# Recognition of ketohydroxyglutarate aldolase by a designed nanobody

Target, ketohydroxyglutarate aldolase from Azospirillaceae (possibly a single domain): MPKITVNVLIADDKMDKFDEVIRACRRAGLQVEQEMPLTGTVTGLIESDVFDSLREIEGVSAVEVSRHIRTPPPIDQIQ

Starting nanobody: QVQLQESGGGLVQAGGSLRLSCAASGSTEGIDIMGWYRQAPGKQRELVAVILPRSTNYADSVKGRFTISRDNAKNTVYLQMDSLRPEDTAVYYCNAFDFGNGGTDYWGQGTQVTVSS

Co-folded model of the target and the binder:
């Protein structure tokens, strides 16, 4: 199961518990890379077969797979 | 506030089985996430398995061999460990995350699992 990069959005009504939600995400298997407390967003790595479980965590409003440019772009695209 | 007590560790031959137990006592009402971690000498503690309200997550190295389960009435989590290998040798730690108590992690003292070839 490869790891993927995800964006986790913290619910507006749980912004005062931002650190607690992130710790819960870590226990669910999220390897945190960046925290953005002003926007209520955290990015990190998680195994691709279990990232949906992050949605069970109280305070998580959305989980999105992050677009990443690790693969080369198509030849006719921006470099 | 929350105490975790592991049991069930020991010495077993490769290919054998063990069942670990972790009982939580104290103020457990806010605990939604429990899991097992392990640490071999000279290595960092690593996730083995975690159980959430509706799902479980396993390290790749133990998928298909280990099964986590939970008895909510007893606030106890179990780790059934089958087809054990020498590389499973480690101290196994129970973890409980209590979101309702300020996001506090609780850890047990650990139980040694040794798998001989």
């Amino acid at each position: 199961m490869p790891k993927i990069t995800v964006n986790v959005l913290i619910a507006d009504d749980k912004m005062d518990k931002f650190d607690e939600v992130i710790r819960a995400c870590r226990r669910a298997g999220l390897q945190v890379e960046q925290e953005m407390p002003l926007t209520g967003t955290v990015t990190g790595l998680i195994e691709s077969d279990v990232f949906d479980s992050l949605r069970e965590i109280e305070g998580v409003s959305a989980v999105e797979v992050s677009r990443h440019i690790r693969t080369p772009p198509p030849i006719d695209q921006i470099q | 506030q929350v105490q975790l007590q592991e049991s069930g560790g020991g010495l077993v031959q490769a290919g054998g089985s063990l069942r670990l137990s972790c009982a939580a006592s104290g103020s457990t009402e806010g605990i939604d996430i429990m899991g097992w971690y392990r640490q071999a000498p000279g290595k960092q503690r690593e996730l083995v398995a975690v159980i959430l309200p509706r799902s479980t997550n396993y390290a790749d190295s133990v998928k298909g061999r280990f099964t986590i389960s939970r008895d909510n009435a007893k606030n106890t989590v179990y780790l059934q460990m089958d087809s054990l290998r020498p590389e499973d040798t480690a101290v196994y730690y129970c973890n409980a995350f209590d979101f309702g108590n300020g996001g506090t992690d609780y850890w047990g003292q650990g139980t040694q699992v040794t798998v001989s070839s």

The site centered on a target helix bearing Glu20, Val21, Arg23, Ala24, Arg27 and Ala28, which mainly faced the nanobody's CDR3 loop. Nearby, the target's helical Glu56 faced CDR2 and led into a loop carrying Ile57 and Glu58.

All structures and effects on binding were computed, not measured. Each mutant was compared with the parent sequence, the best design up to that point. Numbering is sequential along each chain and follows no antibody scheme.

## 1. Asparagine 57 to tryptophan

In CDR2, Asn57 hydrogen-bonded to the backbone of the target's Ala28 and rested against its Val50. Tryptophan brought a large predicted loss. No reliable binding mode emerged, perhaps because the bulky indole could not fit where a small amide had approached the backbone.

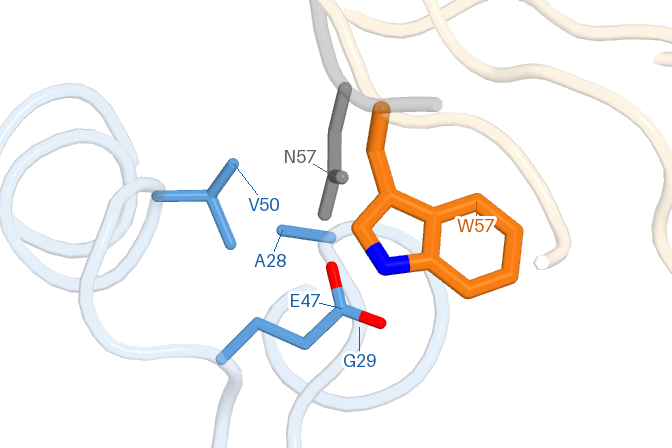
Asparagine 57 to tryptophan near target Ala28, Gly29, Glu47 and Val50, with the old side chain gray, the new one orange and target residues blue. Here and below, any dashes link polar atoms that lie close in one sampled model; the text counts only contacts that most of the models share.

## 2. Proline 53 to isoleucine, serine 55 to threonine, glycine 102 to arginine

In CDR2, Pro53 grazed the target's Glu56, while Ser55 hydrogen-bonded to it through backbone and side chain. The backbone of Gly102, in CDR3, bonded to the target's Arg23. Predicted affinity decreased, and the mutant's placement was uncertain. Branched side chains may have strained CDR2, or the new arginine may have repelled Arg23.

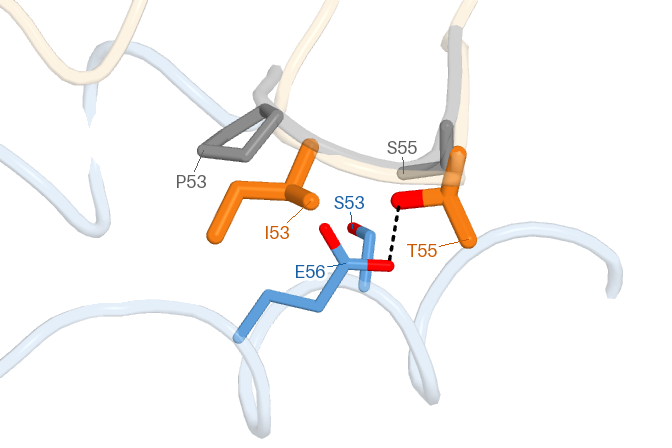
Proline 53 to isoleucine and serine 55 to threonine, with target Ser53 and Glu56.

## 3. Isoleucine 33 to valine

Ile33, in CDR1, lay against Ala24 on the target helix. Shortening it was computed to be unfavorable. Valine touched the target's Arg27 instead, suggesting that a longer side chain was needed to cover the small alanine.

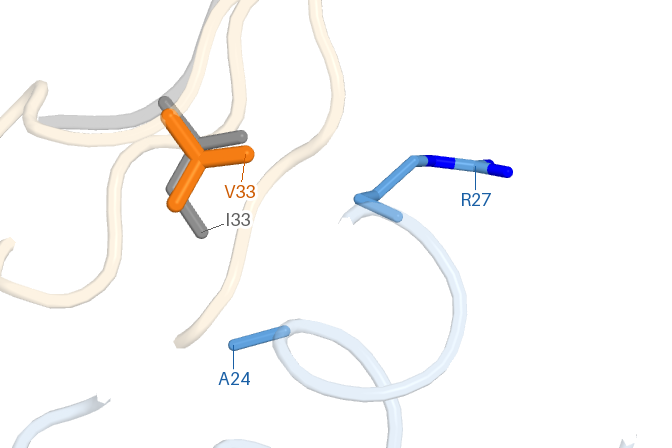
Isoleucine 33 to valine, with target Ala24 and Arg27.

## 4. Phenylalanine 97 to tryptophan

The ring of Phe97, in CDR3, covered the target's Arg23, Ala24 and Arg27. Enlarging it was predicted to diminish binding. Tryptophan reached the target's Glu20 but left Arg27, and the nanobody's Ile33 lost Ala24. The wider ring apparently disturbed the fit of its neighbor as well as its own.

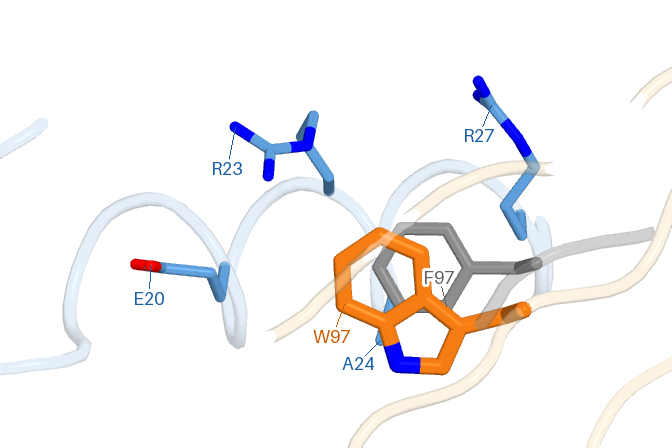
Phenylalanine 97 to tryptophan, with target Glu20, Arg23, Ala24 and Arg27.

## 5. Arginine 54 to phenylalanine, serine 55 to alanine

Both CDR2 residues made backbone hydrogen bonds to the target's Glu56; Arg54 also leaned on it, and the Ser55 hydroxyl bonded to it. The calculation strongly disfavored this mutant and gave no dependable complex. Removing both a positive charge and a hydroxyl plausibly left the carboxylate in poorer surroundings.

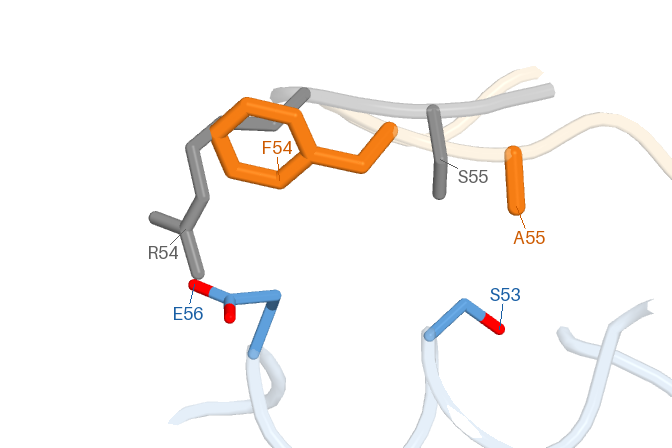
Arginine 54 to phenylalanine and serine 55 to alanine, with target Ser53 and Glu56.

## 6. Leucine 52 to histidine, phenylalanine 97 to tryptophan, glycine 102 to lysine

Leu52, in CDR2, touched the target's Glu56, Phe97 covered the central helix, and the Gly102 backbone bonded to the target's Arg23. Predicted affinity fell sharply, with no well-defined binding mode. Tryptophan alone had cost less, so the polar histidine or the lysine near Arg23 probably added to the penalty.

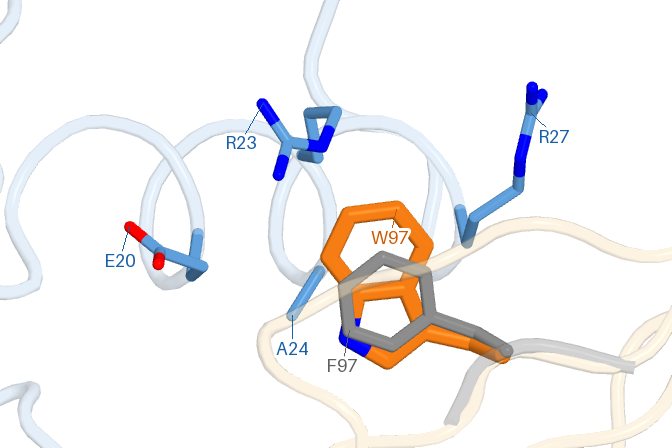
Phenylalanine 97 to tryptophan, overlaid on the parent's pose, with target Glu20, Arg23, Ala24 and Arg27.

## 7. Arginine 54 to valine, aspartate 105 to glutamate

Arg54 lay along the target's Glu56 and bonded to it through the backbone, while Asp105, in CDR3, formed a salt bridge with the target's Arg27. The result was a predicted loss. The complex could not be modelled reliably, but valine removed a charge complementary to Glu56, and the longer glutamate may have misaligned the bridge.

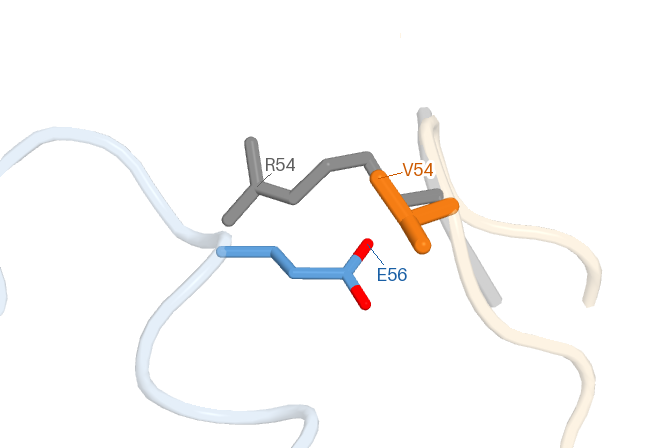
Arginine 54 to valine, with target Glu56.

## 8. Phenylalanine 99 to leucine

Phe99, in CDR3, contacted the target's Lys17, Glu20, Val21 and Glu58. Leucine was predicted to boost binding, and the mutant became the parent sequence.

Leu99 kept all those partners except Lys17. Elsewhere, the nanobody's Leu52 reached the target's Ile57, and Asn57 moved its hydrogen bond from the backbone of Ala28 to that of Arg27. The nanobody's Ile33 and Val50 lost their contacts with Ala24 and Ala28, respectively. A smaller hydrophobic group seemingly let the interface settle differently while still covering Val21.

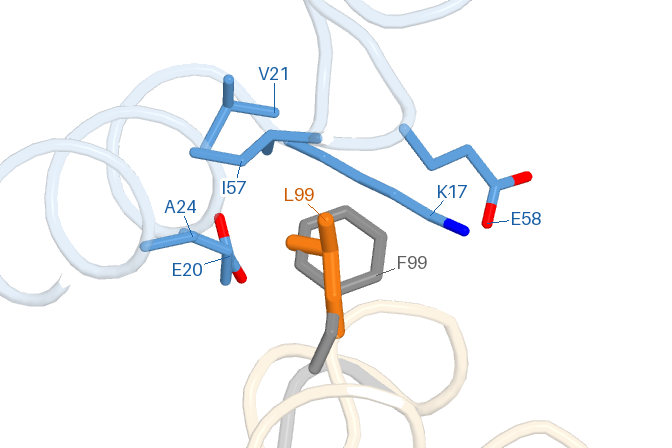
Phenylalanine 99 to leucine, with target Lys17, Glu20, Val21, Ala24, Ile57 and Glu58.

## 9. Leucine 52 to isoleucine, glycine 103 to asparagine

Leu52 now sat against the target's Ala28 and Ile57, and the backbone of Gly103, in CDR3, bonded to the target's Arg23. This pair was computed to be highly unfavorable and yielded no trustworthy structure. Branching nearer the backbone may have spoiled the fit at 52, or the CDR3 turn may have needed glycine's flexibility.

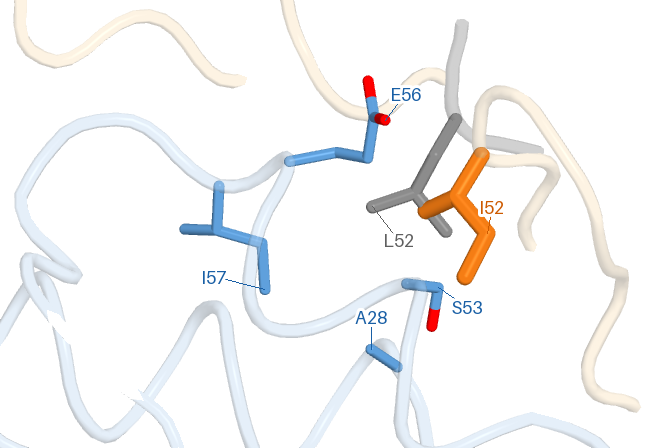
Leucine 52 to isoleucine, with target Ala28, Ser53, Glu56 and Ile57.

## 10. Proline 53 to arginine, phenylalanine 97 to tyrosine

Pro53 only brushed the target's Glu56, whereas Phe97 spanned its Arg23, Ala24 and Arg27. Predicted affinity was essentially unchanged, and the parent sequence was retained.

Arg53 gained a backbone hydrogen bond to Glu56, while Tyr97 preserved the ring contacts and bonded to the backbone of the target's Glu20. The nanobody's Asp32, however, now lay near the target's Glu58, and their repulsion may have offset the new bonds.

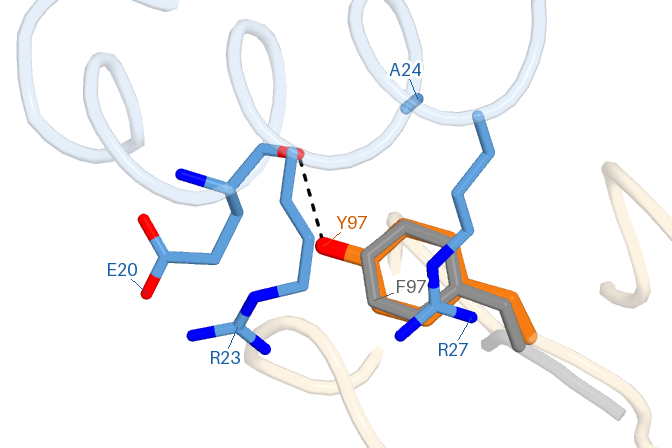
Phenylalanine 97 to tyrosine, with target Glu20, Arg23, Ala24 and Arg27.

## 11. Leucine 99 to arginine, glycine 100 to alanine

Leu99 nestled among the target's Glu20, Val21 and Glu58, and neighboring Gly100 skimmed its Lys17. A large predicted loss followed. Arg99 formed a salt bridge with Glu58 but gave up leucine's packing, Ala100 made no lasting contact, and the nanobody's Leu52 left the target's Ala28 and Ile57. An ion pair was probably a poor exchange for nonpolar contact, though the alanine may also have contributed.

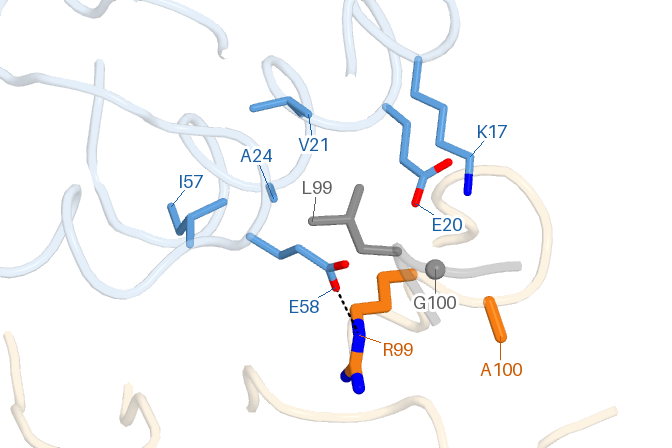
Leucine 99 to arginine and glycine 100 to alanine, with target Lys17, Glu20, Val21, Ala24, Ile57 and Glu58.

## 12. Aspartate 32 to glutamine

Asp32, in CDR1, had no persistent target contact in the parent sequence. The substitution was disfavored by the calculation. Glutamine found no partner either, so any effect was presumably indirect. Among several shifts, the nanobody's Leu52 lost the target's Ile57, and Asn57 lost its bond to the target's Arg27 backbone.

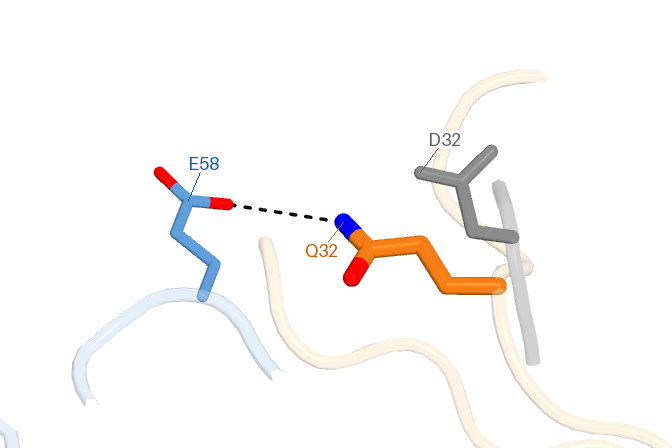
Aspartate 32 to glutamine, with target Glu58.

## 13. Leucine 52 to phenylalanine, aspartate 105 to isoleucine

Leu52 contacted the target's Ala28 and Ile57, and Asp105 formed salt bridges with both its Arg23 and Arg27. The substitutions were predicted to diminish binding greatly, leaving no credible arrangement of the two proteins. Isoleucine could not pair with the arginines, and phenylalanine may have overfilled the space at 52.

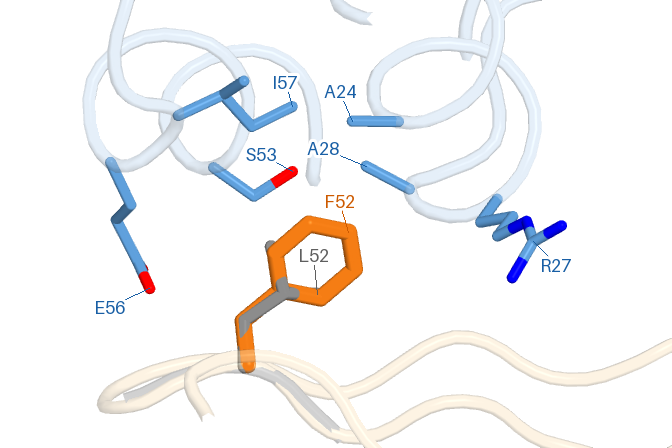
Leucine 52 to phenylalanine, overlaid on the parent's pose, with target Ala24, Arg27, Ala28, Ser53, Glu56 and Ile57.

## 14. Asparagine 95 to lysine

At the base of CDR3, Asn95 hydrogen-bonded to the target's Arg27. With lysine, predicted affinity decreased steeply and the binding mode became uncertain. The likely cause was a longer, positively charged side chain replacing a hydrogen-bond acceptor beside arginine.

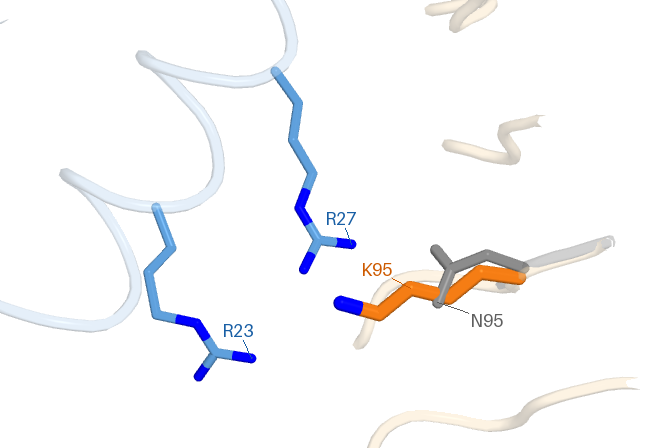
Asparagine 95 to lysine, overlaid on the parent's pose, with target Arg23 and Arg27.

## 15. Isoleucine 33 to leucine, phenylalanine 97 to tyrosine

Ile33 now made only glancing contact with the target's Ala24, while Phe97 covered Arg23, Ala24 and Arg27. The pair produced a predicted gain and was carried into the parent sequence.

Leu33 packed against Ala24, and Tyr97 again added a bond to the target's Glu20 backbone. The nanobody's Asp32 once more approached the target's Glu58. Since tyrosine had made no net difference alongside Arg53, leucine may have been the important addition, but neither was tested alone.

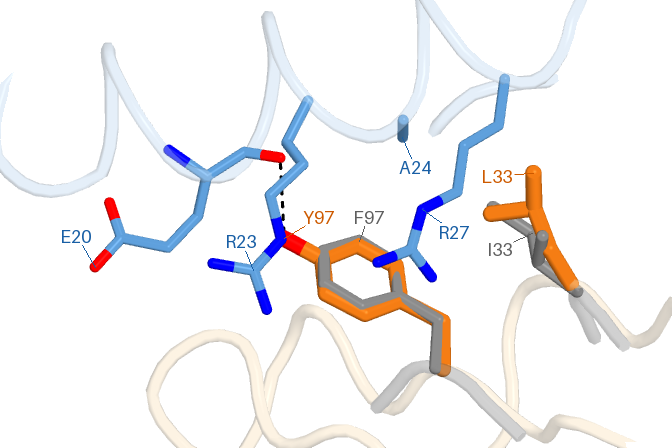
Isoleucine 33 to leucine and phenylalanine 97 to tyrosine, with target Glu20, Arg23, Ala24 and Arg27.

## 16. Tyrosine 97 to asparagine, glycine 102 to arginine

Tyr97 covered the target helix and bonded to its Glu20 backbone; Gly102 lay at the fringe of Glu20. This mutant was computed to be unfavorable. Asn97 still touched the target's Ala24 and Arg27 but lost Arg23 and the hydrogen bond, while Arg102 formed no salt bridge. Loss of the ring's broad surface was the more evident explanation.

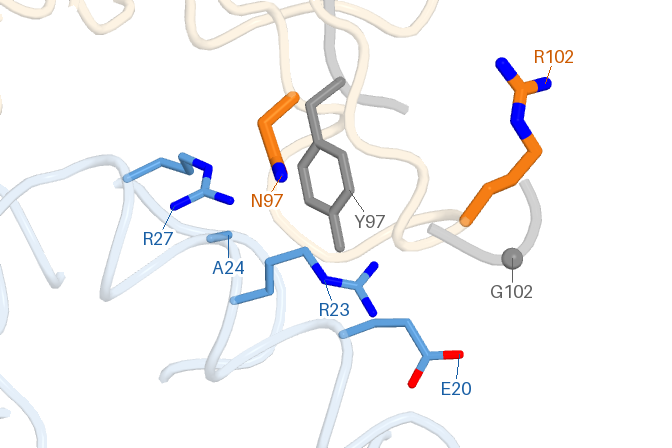
Tyrosine 97 to asparagine and glycine 102 to arginine, with target Glu20, Arg23, Ala24 and Arg27.

## 17. Aspartate 32 to glutamine, proline 53 to arginine, serine 55 to glycine

Asp32 sat near the like charge of the target's Glu58. Pro53 grazed the target's Glu56, and Ser55 bonded to that glutamate while touching the target's Ser53. Predicted affinity increased, and all three substitutions were kept.

Gln32 packed against Glu58 and hydrogen-bonded to its backbone and side chain. Arg53, which unlike proline has a backbone NH, joined Arg54 and Gly55 in backbone bonds to Glu56, although Arg54 no longer packed against it. Glutamine had been disfavored alone, when position 32 had no partner, so its value probably depended on the surrounding substitutions. The individual contributions remained unresolved.

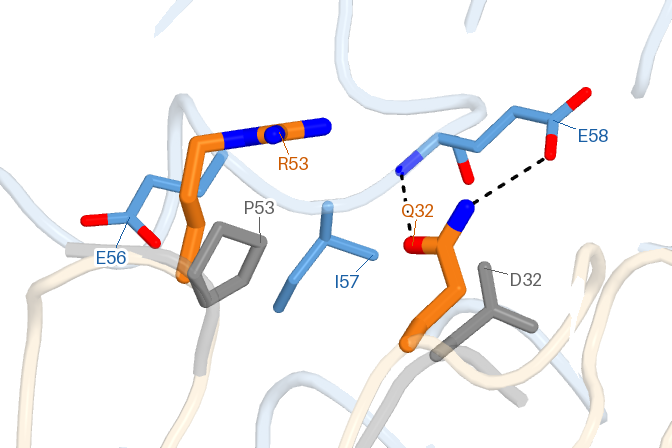
Aspartate 32 to glutamine and proline 53 to arginine, with target Glu56, Ile57 and Glu58.

## The resulting design and the preferences of the site

Mutant 17 was the best overall, with a confidently modelled interface and a large predicted gain over the start. It carried Gln32, Leu33, Arg53, Gly55, Tyr97 and Leu99.

Final nanobody: QVQLQESGGGLVQAGGSLRLSCAASGSTEGIQLMGWYRQAPGKQRELVAVILRRGTNYADSVKGRFTISRDNAKNTVYLQMDSLRPEDTAVYYCNAYDLGNGGTDYWGQGTQVTVSS

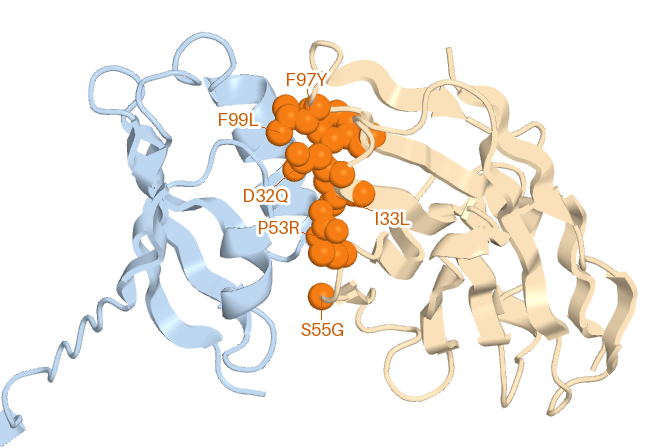
The final complex, with the target pale blue, the nanobody pale orange and side chains that differ from the start as orange spheres.

The predictions favored closely fitted hydrophobic groups over the target's nonpolar patches: Leu33 on Ala24, Leu52 against Ala28 and Ile57, and Leu99 on Val21. Position 97 suited a single aromatic ring across the helix, with tyrosine also reaching the target's Glu20 backbone.

Around this core, the target's Arg27 was best met by the nanobody's Tyr37, Asn95 and Asp105, with a small amide at 57 bonding to its backbone. The target's Glu56 accepted backbone bonds from CDR2 positions 53 to 55, and Glu58 suited a neutral amide at 32 once within reach.

The calculations argued against tryptophan at 57 or 97, valine at 33 and lysine at 95. Less certainly, because the substitutions came in combination, they also discouraged replacing Leu52, Arg54, Asp105 or the CDR3 glycines, and trading the hydrophobic contact at 99 for a salt bridge.